# A nanobody against a PqqD family protein

The binder covers a surface where an exposed strand lies beside a helix bearing charged and hydrophobic side chains. The target is a PqqD family protein from Hyphomicrobiales, possibly just one domain of it. All structures and binding changes here are computed by a model, not measured.

Target sequence: MDSAARIRQANNQVSCDLDEETVILHLENSLYYGTDRVGACIWEALRRPARIDDICAAVMERFEVDEDRCRADVAKFLDRLRAAGLLDVIA

Starting nanobody: EVQLVESGGGLVQAGGSLRLSCAASGSFSSDDEMGWYRQAPGKQRVVVASIIDSFLYQYSNSVKGRFTISRDNAKNTVYLQMNSLKPEDTAVYYCWLDNGGGGEYWGQGTQVTVSS

Computed backbone of the complex, before any changes:
Amino acid sequence: MDSAARIRQANNQVSCDLDEETVILHLENSLYYGTDRVGACIWEALRRPARIDDICAAVMERFEVDEDRCRADVAKFLDRLRAAGLLDVIA
Amino acid sequence: EVQLVESGGGLVQAGGSLRLSCAASGSFSSDDEMGWYRQAPGKQRVVVASIIDSFLYQYSNSVKGRFTISRDNAKNTVYLQMNSLKPEDTAVYYCWLDNGGGGEYWGQGTQVTVSS
Repeated sequence: MDSAARIRQANNQVSCDLDEETVILHLENSLYYGTDRVGACIWEALRRPARIDDICAAVMERFEVDEDRCRADVAKFLDRLRAAGLLDVIA
Repeated sequence: EVQLVESGGGLVQAGGSLRLSCAASGSFSSDDEMGWYRQAPGKQRVVVASIIDSFLYQYSNSVKGRFTISRDNAKNTVYLQMNSLKPEDTAVYYCWLDNGGGGEYWGQGTQVTVSS
């Protein structure tokens, strides 16, 4: 994922928070997705357009993780969400 | 090379429960996606549930609230806990692993039959 790219939640889903996790229903493929606490933090940061650096900052504010690990985990998580059709990439 | 061995299938009465297990061996990462597909007679093989990575998992809407996927990394084993089983859940269940760009691996399948 390009660090300059701005990304957000796609329009083709609905989601809700359940305590420590988030549930995301994909409106077109009859699948739903669940996240743990870290994934929920990332998903919330995507409610508005954000860059990967902004997402990492949000995660590190809430969780004890070093920057290199956080960036790697966030990048992989974002790639998975994009593959699932849950992200929009904005120029 | 990756090998996947399923167990835990069988015949169960509607409303009952089963727990499927899939032990993985060979060259793979704990970050590789693992999960379960199923194929009912005359139907296409479709995803049931998967652990996509440590933060993200997915389920078919048809199993919402009834099935739970989990992974024991120390044993390289993924589980599917199936509760409140319905006759519509009758299928061959396949364990599946995707190591990214390298390929997909499938188990031999285990039959689950839910009687009314």

Numbering is sequential along each chain, not by an antibody scheme. The binder's CDR2 forms backbone hydrogen bonds with target Y32, G34 and D36, and reaches helix residues D73, K76, F77, R80 and L81. Each variant is made from and compared with the incumbent, the best design so far.

## 1. Q to E at position 58

Binder Q58, in CDR2, rests against target Y33 and hydrogen-bonds to it. How does E change affinity?

It probably raises it, and this variant becomes the incumbent. E58 keeps both interactions, reaches target L31 and forms a salt bridge with target R80, as does binder E33. Adding charge beside the arginine without changing shape likely explains the gain.

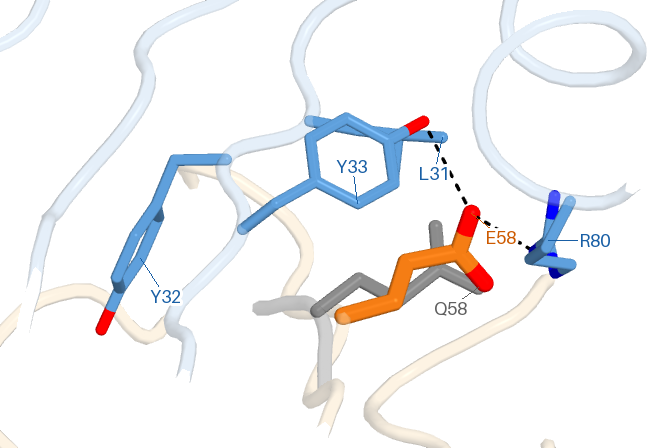
Q to E at position 58 with target L31, Y32, Y33 and R80; close-ups show old side chains in gray, new in orange and target residues in blue. The close-ups each come from a single predicted structure, whose polar contacts are dashed; the text counts only contacts that most of the models share.

## 2. Y to N at positions 57 and 59

Binder Y57 and Y59 lie against target G34 and Y32, respectively, and bond to their backbones. What happens when both become N?

Predicted affinity falls. The model cannot place this variant reliably. Asparagine is small and poorly suited to strands, so the pairing may weaken, though neither substitution can be singled out.

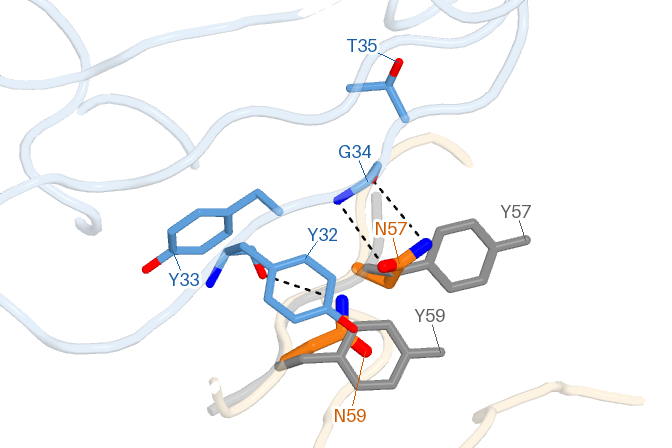
Y to N at positions 57 and 59, with target Y32, Y33, G34 and T35.

## 3. I to E at position 52

Binder I52, in CDR2, leans on target K76 and R80. What effect does E have?

Computed affinity decreases sharply, and no dependable binding mode emerges. Although both neighbors are positive, this position probably needs nonpolar contact with their long carbon stems.

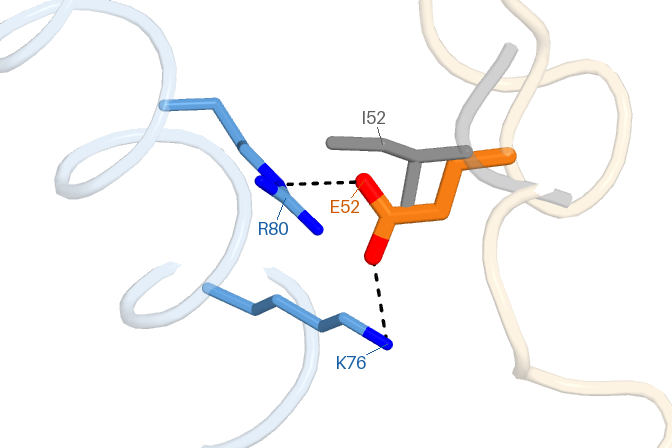
I to E at position 52, with target K76 and R80.

## 4. F to P at position 55

Binder F55, in CDR2, touches target D36 and F77 and bonds to the D36 backbone. Does P help, hurt or make no difference?

It is predicted to hurt badly, leaving the complex uncertain. Proline's rigid ring and missing amide hydrogen may disrupt the backbone where the strands meet.

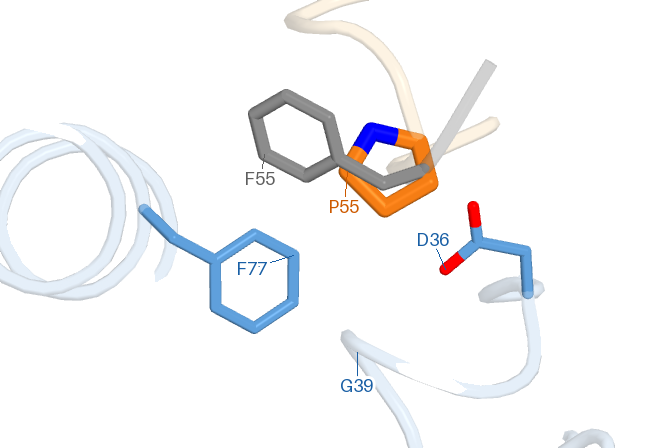
F to P at position 55, with target D36, G39 and F77.

## 5. L to W at position 56

Binder L56, in CDR2, sits against target F77 and R80. How does W change affinity?

It probably leaves it about unchanged, so L stays. W56 also reaches target Y33 and L81, but binder E58 loses its hydrogen bond to Y33. These changes may cancel.

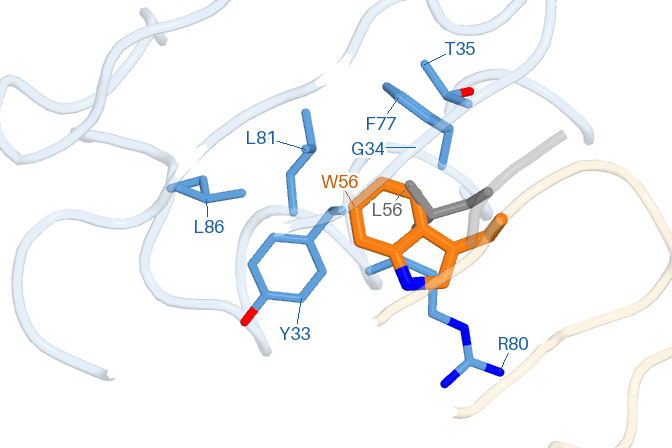
L to W at position 56, with target residues including Y33, F77, R80 and L81.

## 6. I to Y at position 52

What happens when binder I52, resting on target K76 and R80, becomes Y?

Modelled affinity falls, and the binder's placement becomes unclear. A long, rigid ring with a polar tip may fit poorly against the helix.

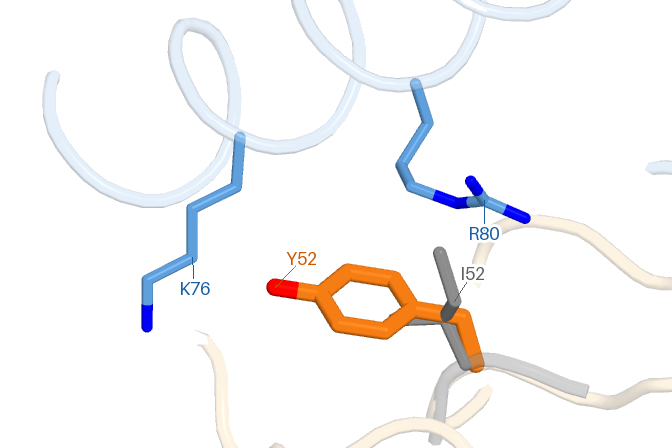
I to Y at position 52, with target K76 and R80.

## 7. L to E at position 56

What is the effect of E in place of binder L56, which contacts target F77 and R80?

Predicted affinity drops steeply, with no trustworthy model of the complex. Since tryptophan is tolerated, the likely problem is burying a charge in a hydrophobic patch.

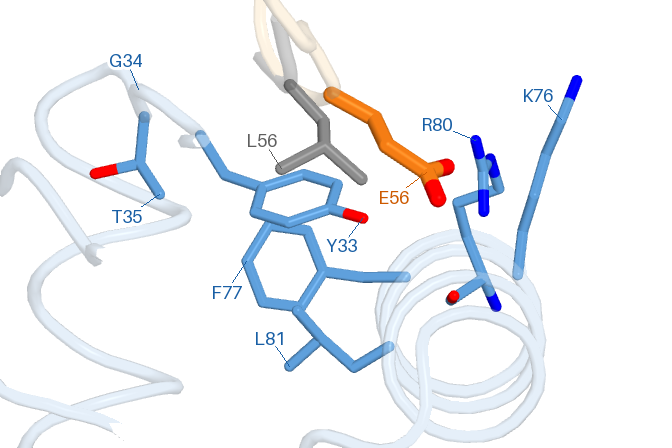
L to E at position 56, laid onto the earlier design's pose, with target residues including Y33, F77, R80 and L81.

## 8. Y to I at position 57 and Y to Q at position 59

Binder Y57 and Y59 pair with and lie against target G34 and Y32. Do I and Q help, hurt or make no difference?

Together they are expected to hurt. The backbone bonds survive, but the packing on G34 and Y32 disappears. This suggests that at least one ring contributes beyond strand pairing.

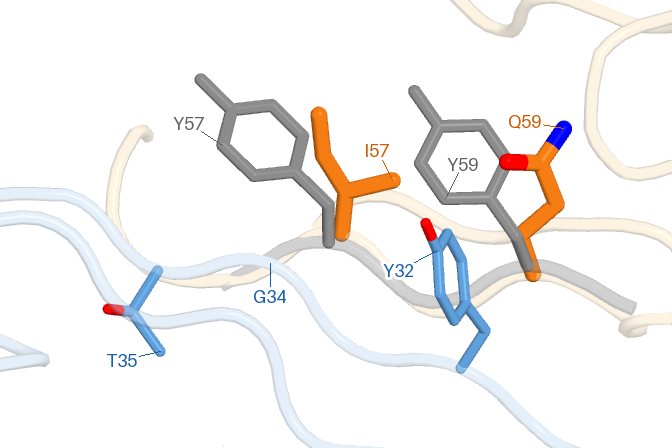
Y to I at position 57 and Y to Q at position 59, with target Y32, G34 and T35.

## 9. E to D at position 33

Binder E33, in CDR1, forms a salt bridge with target R80. How does D change affinity?

It probably makes little difference, and E stays. D33 keeps the bridge, suggesting that charge matters more here than length.

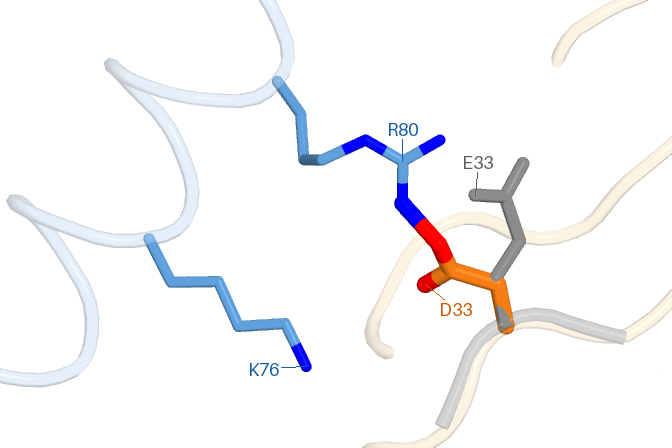
E to D at position 33, with target K76 and R80.

## 10. I to L at position 52

Binder I52 contacts target K76 and R80. What happens when it becomes L?

Predicted affinity rises, making this the incumbent. L52 nestles against target Y33 and R80 and gains a backbone hydrogen bond to R80, while binder D53 forms a salt bridge with target K76. Moving the branch outward while staying aliphatic may let the loop seat better.

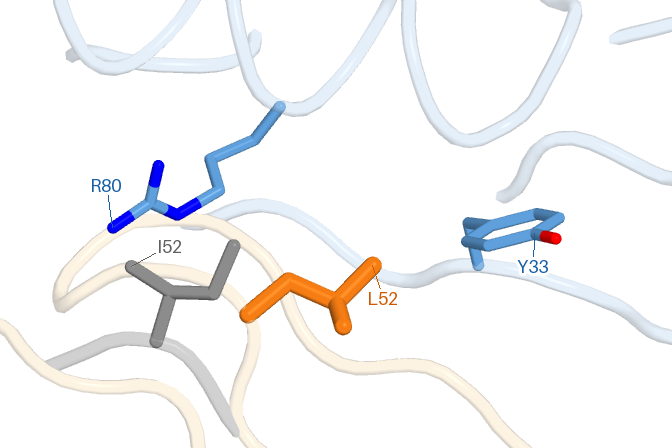
I to L at position 52, with the old binder laid onto the new pose beside target Y33 and R80.

## 11. D to P at position 31 and Y to T at position 57

Binder D31, in CDR1, has a salt bridge with target K76 and a backbone hydrogen bond to target R80. Binder Y57 bonds to the target G34 backbone. What effect do P and T have?

Computed affinity increases, and both substitutions carry forward. P31 makes no lasting contact, but binder D32 takes over the K76 bridge. T57 keeps the strand pairing and adds a hydrogen bond to the G34 backbone. Binder L52 trades target Y33 and its R80 hydrogen bond for contact with K76. Either threonine's hydroxyl or a reshaped CDR1 could explain the gain.

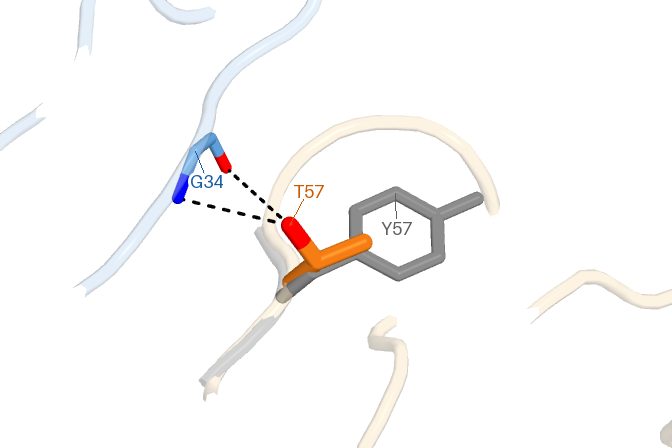
Y to T at position 57, with target G34.

## 12. F to L at position 55

Binder F55 now touches target D73 and F77 and bonds to the target D36 backbone. Does L help, hurt or make no difference?

It is predicted to be neutral, so F stays. L55 preserves these contacts and adds target V38, so an aromatic ring seems unnecessary.

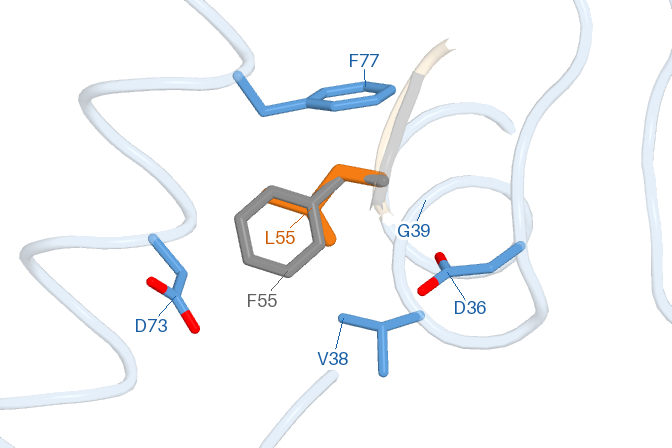
F to L at position 55, with target D36, V38, G39, D73 and F77.

## 13. E to V at position 33 and D to N at position 53

Binder E33 pairs with target R80. Binder D53, in CDR2, pairs with target K76 but lies near the like-charged target D73. How do V and N change affinity?

They probably lower it. V33 still touches R80 and N53 grazes D73, but both salt bridges vanish. Their combined loss seems to outweigh any relief from repulsion.

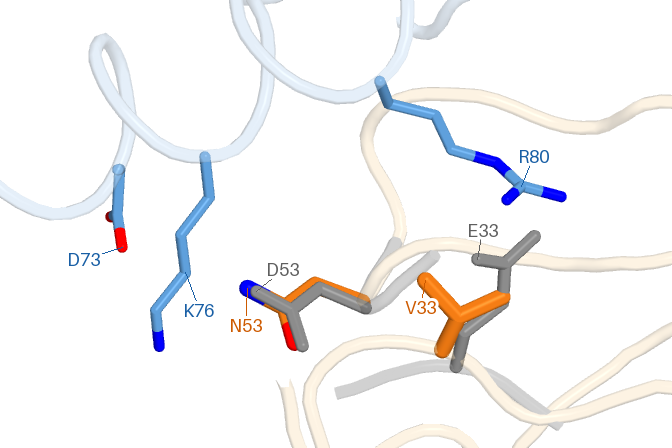
E to V at position 33 and D to N at position 53, with target D73, K76 and R80.

## 14. E to A at position 33 and F to S at position 55

Binder E33 bridges to target R80, while binder F55 covers target D73 and F77. What happens with A and S?

Modelled affinity falls. A33 hardly reaches R80, and S55 keeps only the backbone bond to target D36. The lost charge, the lost packing or both could be responsible.

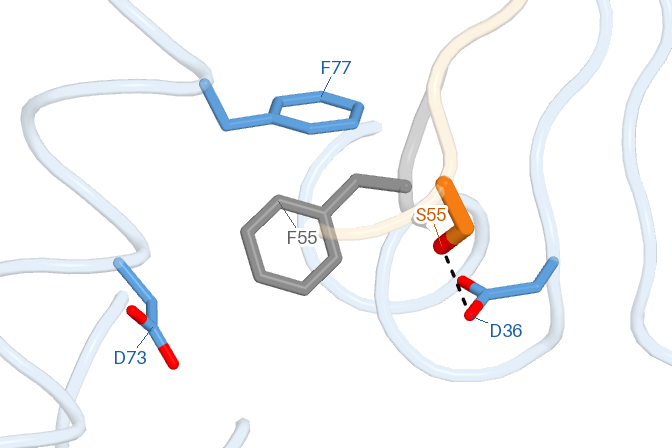
F to S at position 55, with target D36, D73 and F77.

## 15. S to D at position 50

Binder S50, in CDR2, only brushes target R80. What effect does D have?

Predicted affinity decreases. D50 finds no stable partner, and binder S54 loses its hydrogen bond to target D36. The contacts explain little, though an unpaired charge may unsettle the loop.

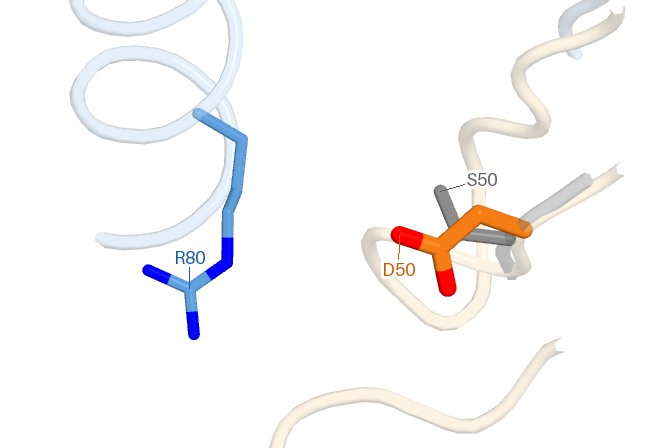
S to D at position 50, with target R80.

## 16. S to V at position 54 and F to G at position 55

In CDR2, binder S54 hydrogen-bonds to target D36, and F55 bonds to that residue's backbone while touching target D73 and F77. Do V and G help, hurt or make no difference?

The pair is predicted to be neutral and is not kept. G55 only skims the surface and both D36 bonds go, but V54 settles against target D73, K76 and F77. Valine may take over phenylalanine's hydrophobic role.

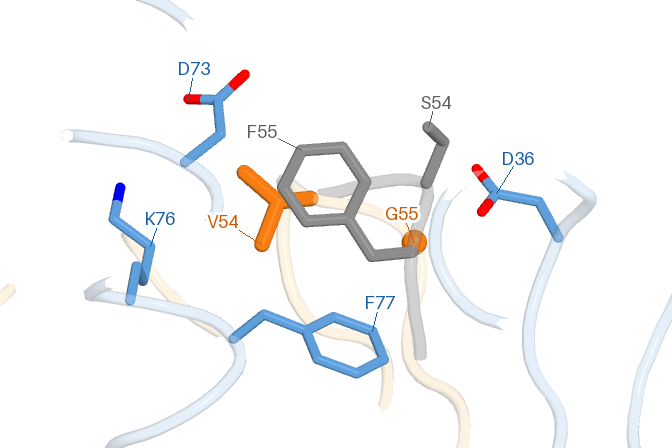
S to V at position 54 and F to G at position 55, with target D36, D73, K76 and F77.

## 17. E to A at position 33

Binder E33 lies against target R80 and pairs with its charge. How does A alone change affinity?

It probably lowers it. A33 makes only glancing contact with R80 and no salt bridge. This substitution could therefore account for the decline in variant 14, leaving the effect of S55 unresolved.

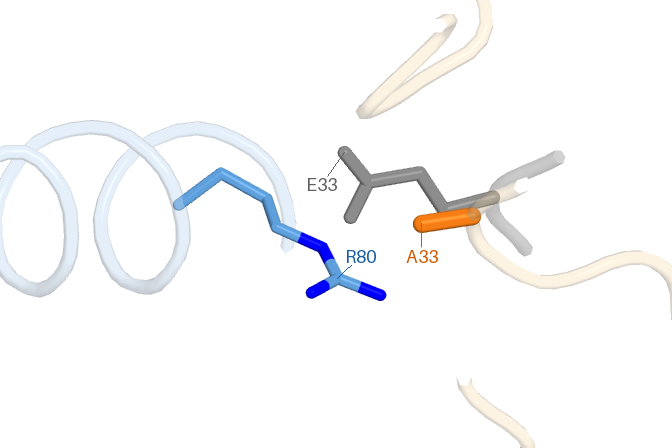
E to A at position 33, with target R80.

## 18. L to N at position 56 and Y to F at position 59

Binder L56 now contacts target Y33, F77, R80 and L81, while binder Y59 pairs with and rests on target Y32. What happens with N and F?

Computed affinity falls sharply, and the model finds no convincing arrangement. Given variant 7, a polar residue at 56 is the likelier cause, but F59 is not tested alone.

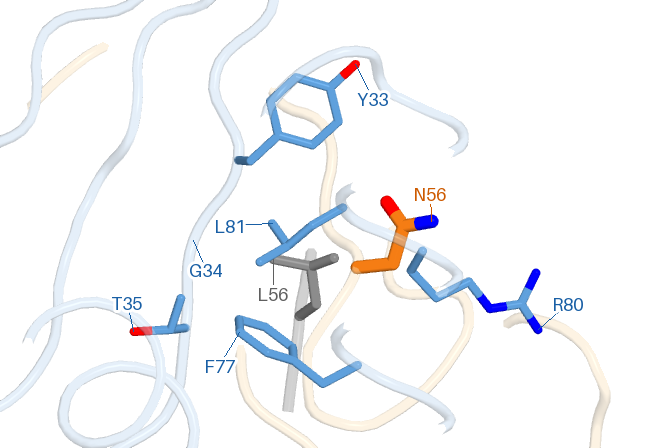
L to N at position 56, with target residues including Y33, F77, R80 and L81.

## 19. E to G at position 33

What is the effect of G in place of binder E33, the salt-bridge partner of target R80?

Predicted affinity decreases. G33 scarcely meets R80, and binder D53 loses its bridge to target K76. New backbone hydrogen bonds from binder D32 and L52 to R80 apparently cannot replace the charge pairing.

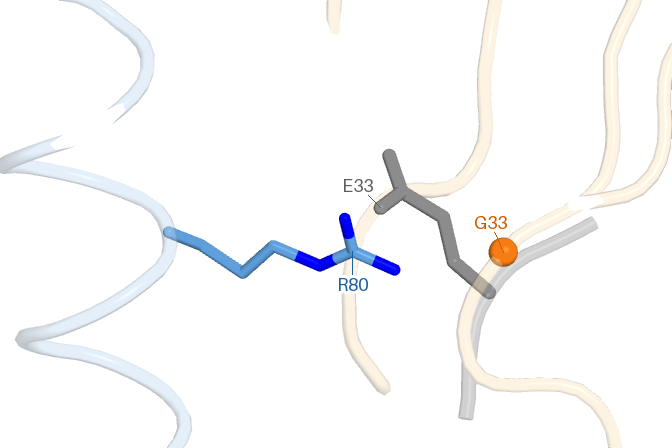
E to G at position 33, with target R80.

## What this target wants

The best design is variant 11, carrying Q to E at position 58, I to L at position 52, D to P at position 31 and Y to T at position 57. Its interface is modelled with confidence, and its predicted binding is far better than the starting nanobody's.

Final nanobody: EVQLVESGGGLVQAGGSLRLSCAASGSFSSPDEMGWYRQAPGKQRVVVASILDSFLTEYSNSVKGRFTISRDNAKNTVYLQMNSLKPEDTAVYYCWLDNGGGGEYWGQGTQVTVSS

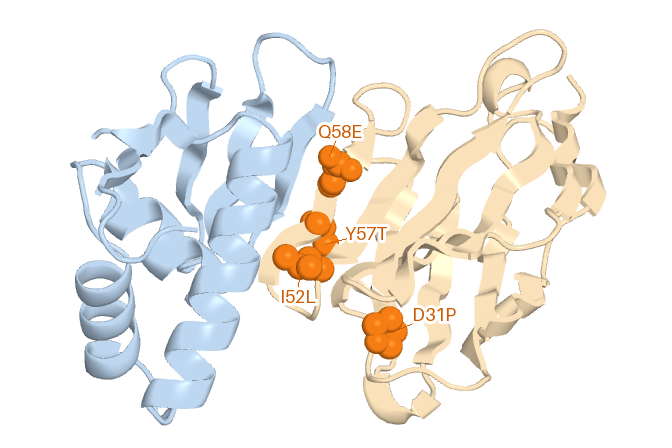
The final complex, with the target in pale blue, the binder in pale orange and side chains that differ from the start as orange spheres.

The predictions favor a CDR2 paired with the target strand through the backbones of binder positions 55, 57 and 59. Threonine suits 57, and tyrosine is the safest choice at 59, although these positions are only tested in paired substitutions.

Against the helix, they favor leucine at binder position 52 and a hydrophobic residue, L or W, at 56. Position 55 accepts F or L, and even G when 54 is V.

Around this core, they favor acids: E at binder position 58 and E or D at 33 for target R80. D32 and D53 serve target K76 in the final model, though neither is tested alone.

The predictions disfavor proline at 55, glutamate or tyrosine at 52, polar residues at 56, aspartate at 50, uncharged residues at 33 and replacing both strand tyrosines with N, or with I and Q. Negative charge appears useful where it can reach the tip of a lysine or arginine, and costly where it displaces hydrophobic packing.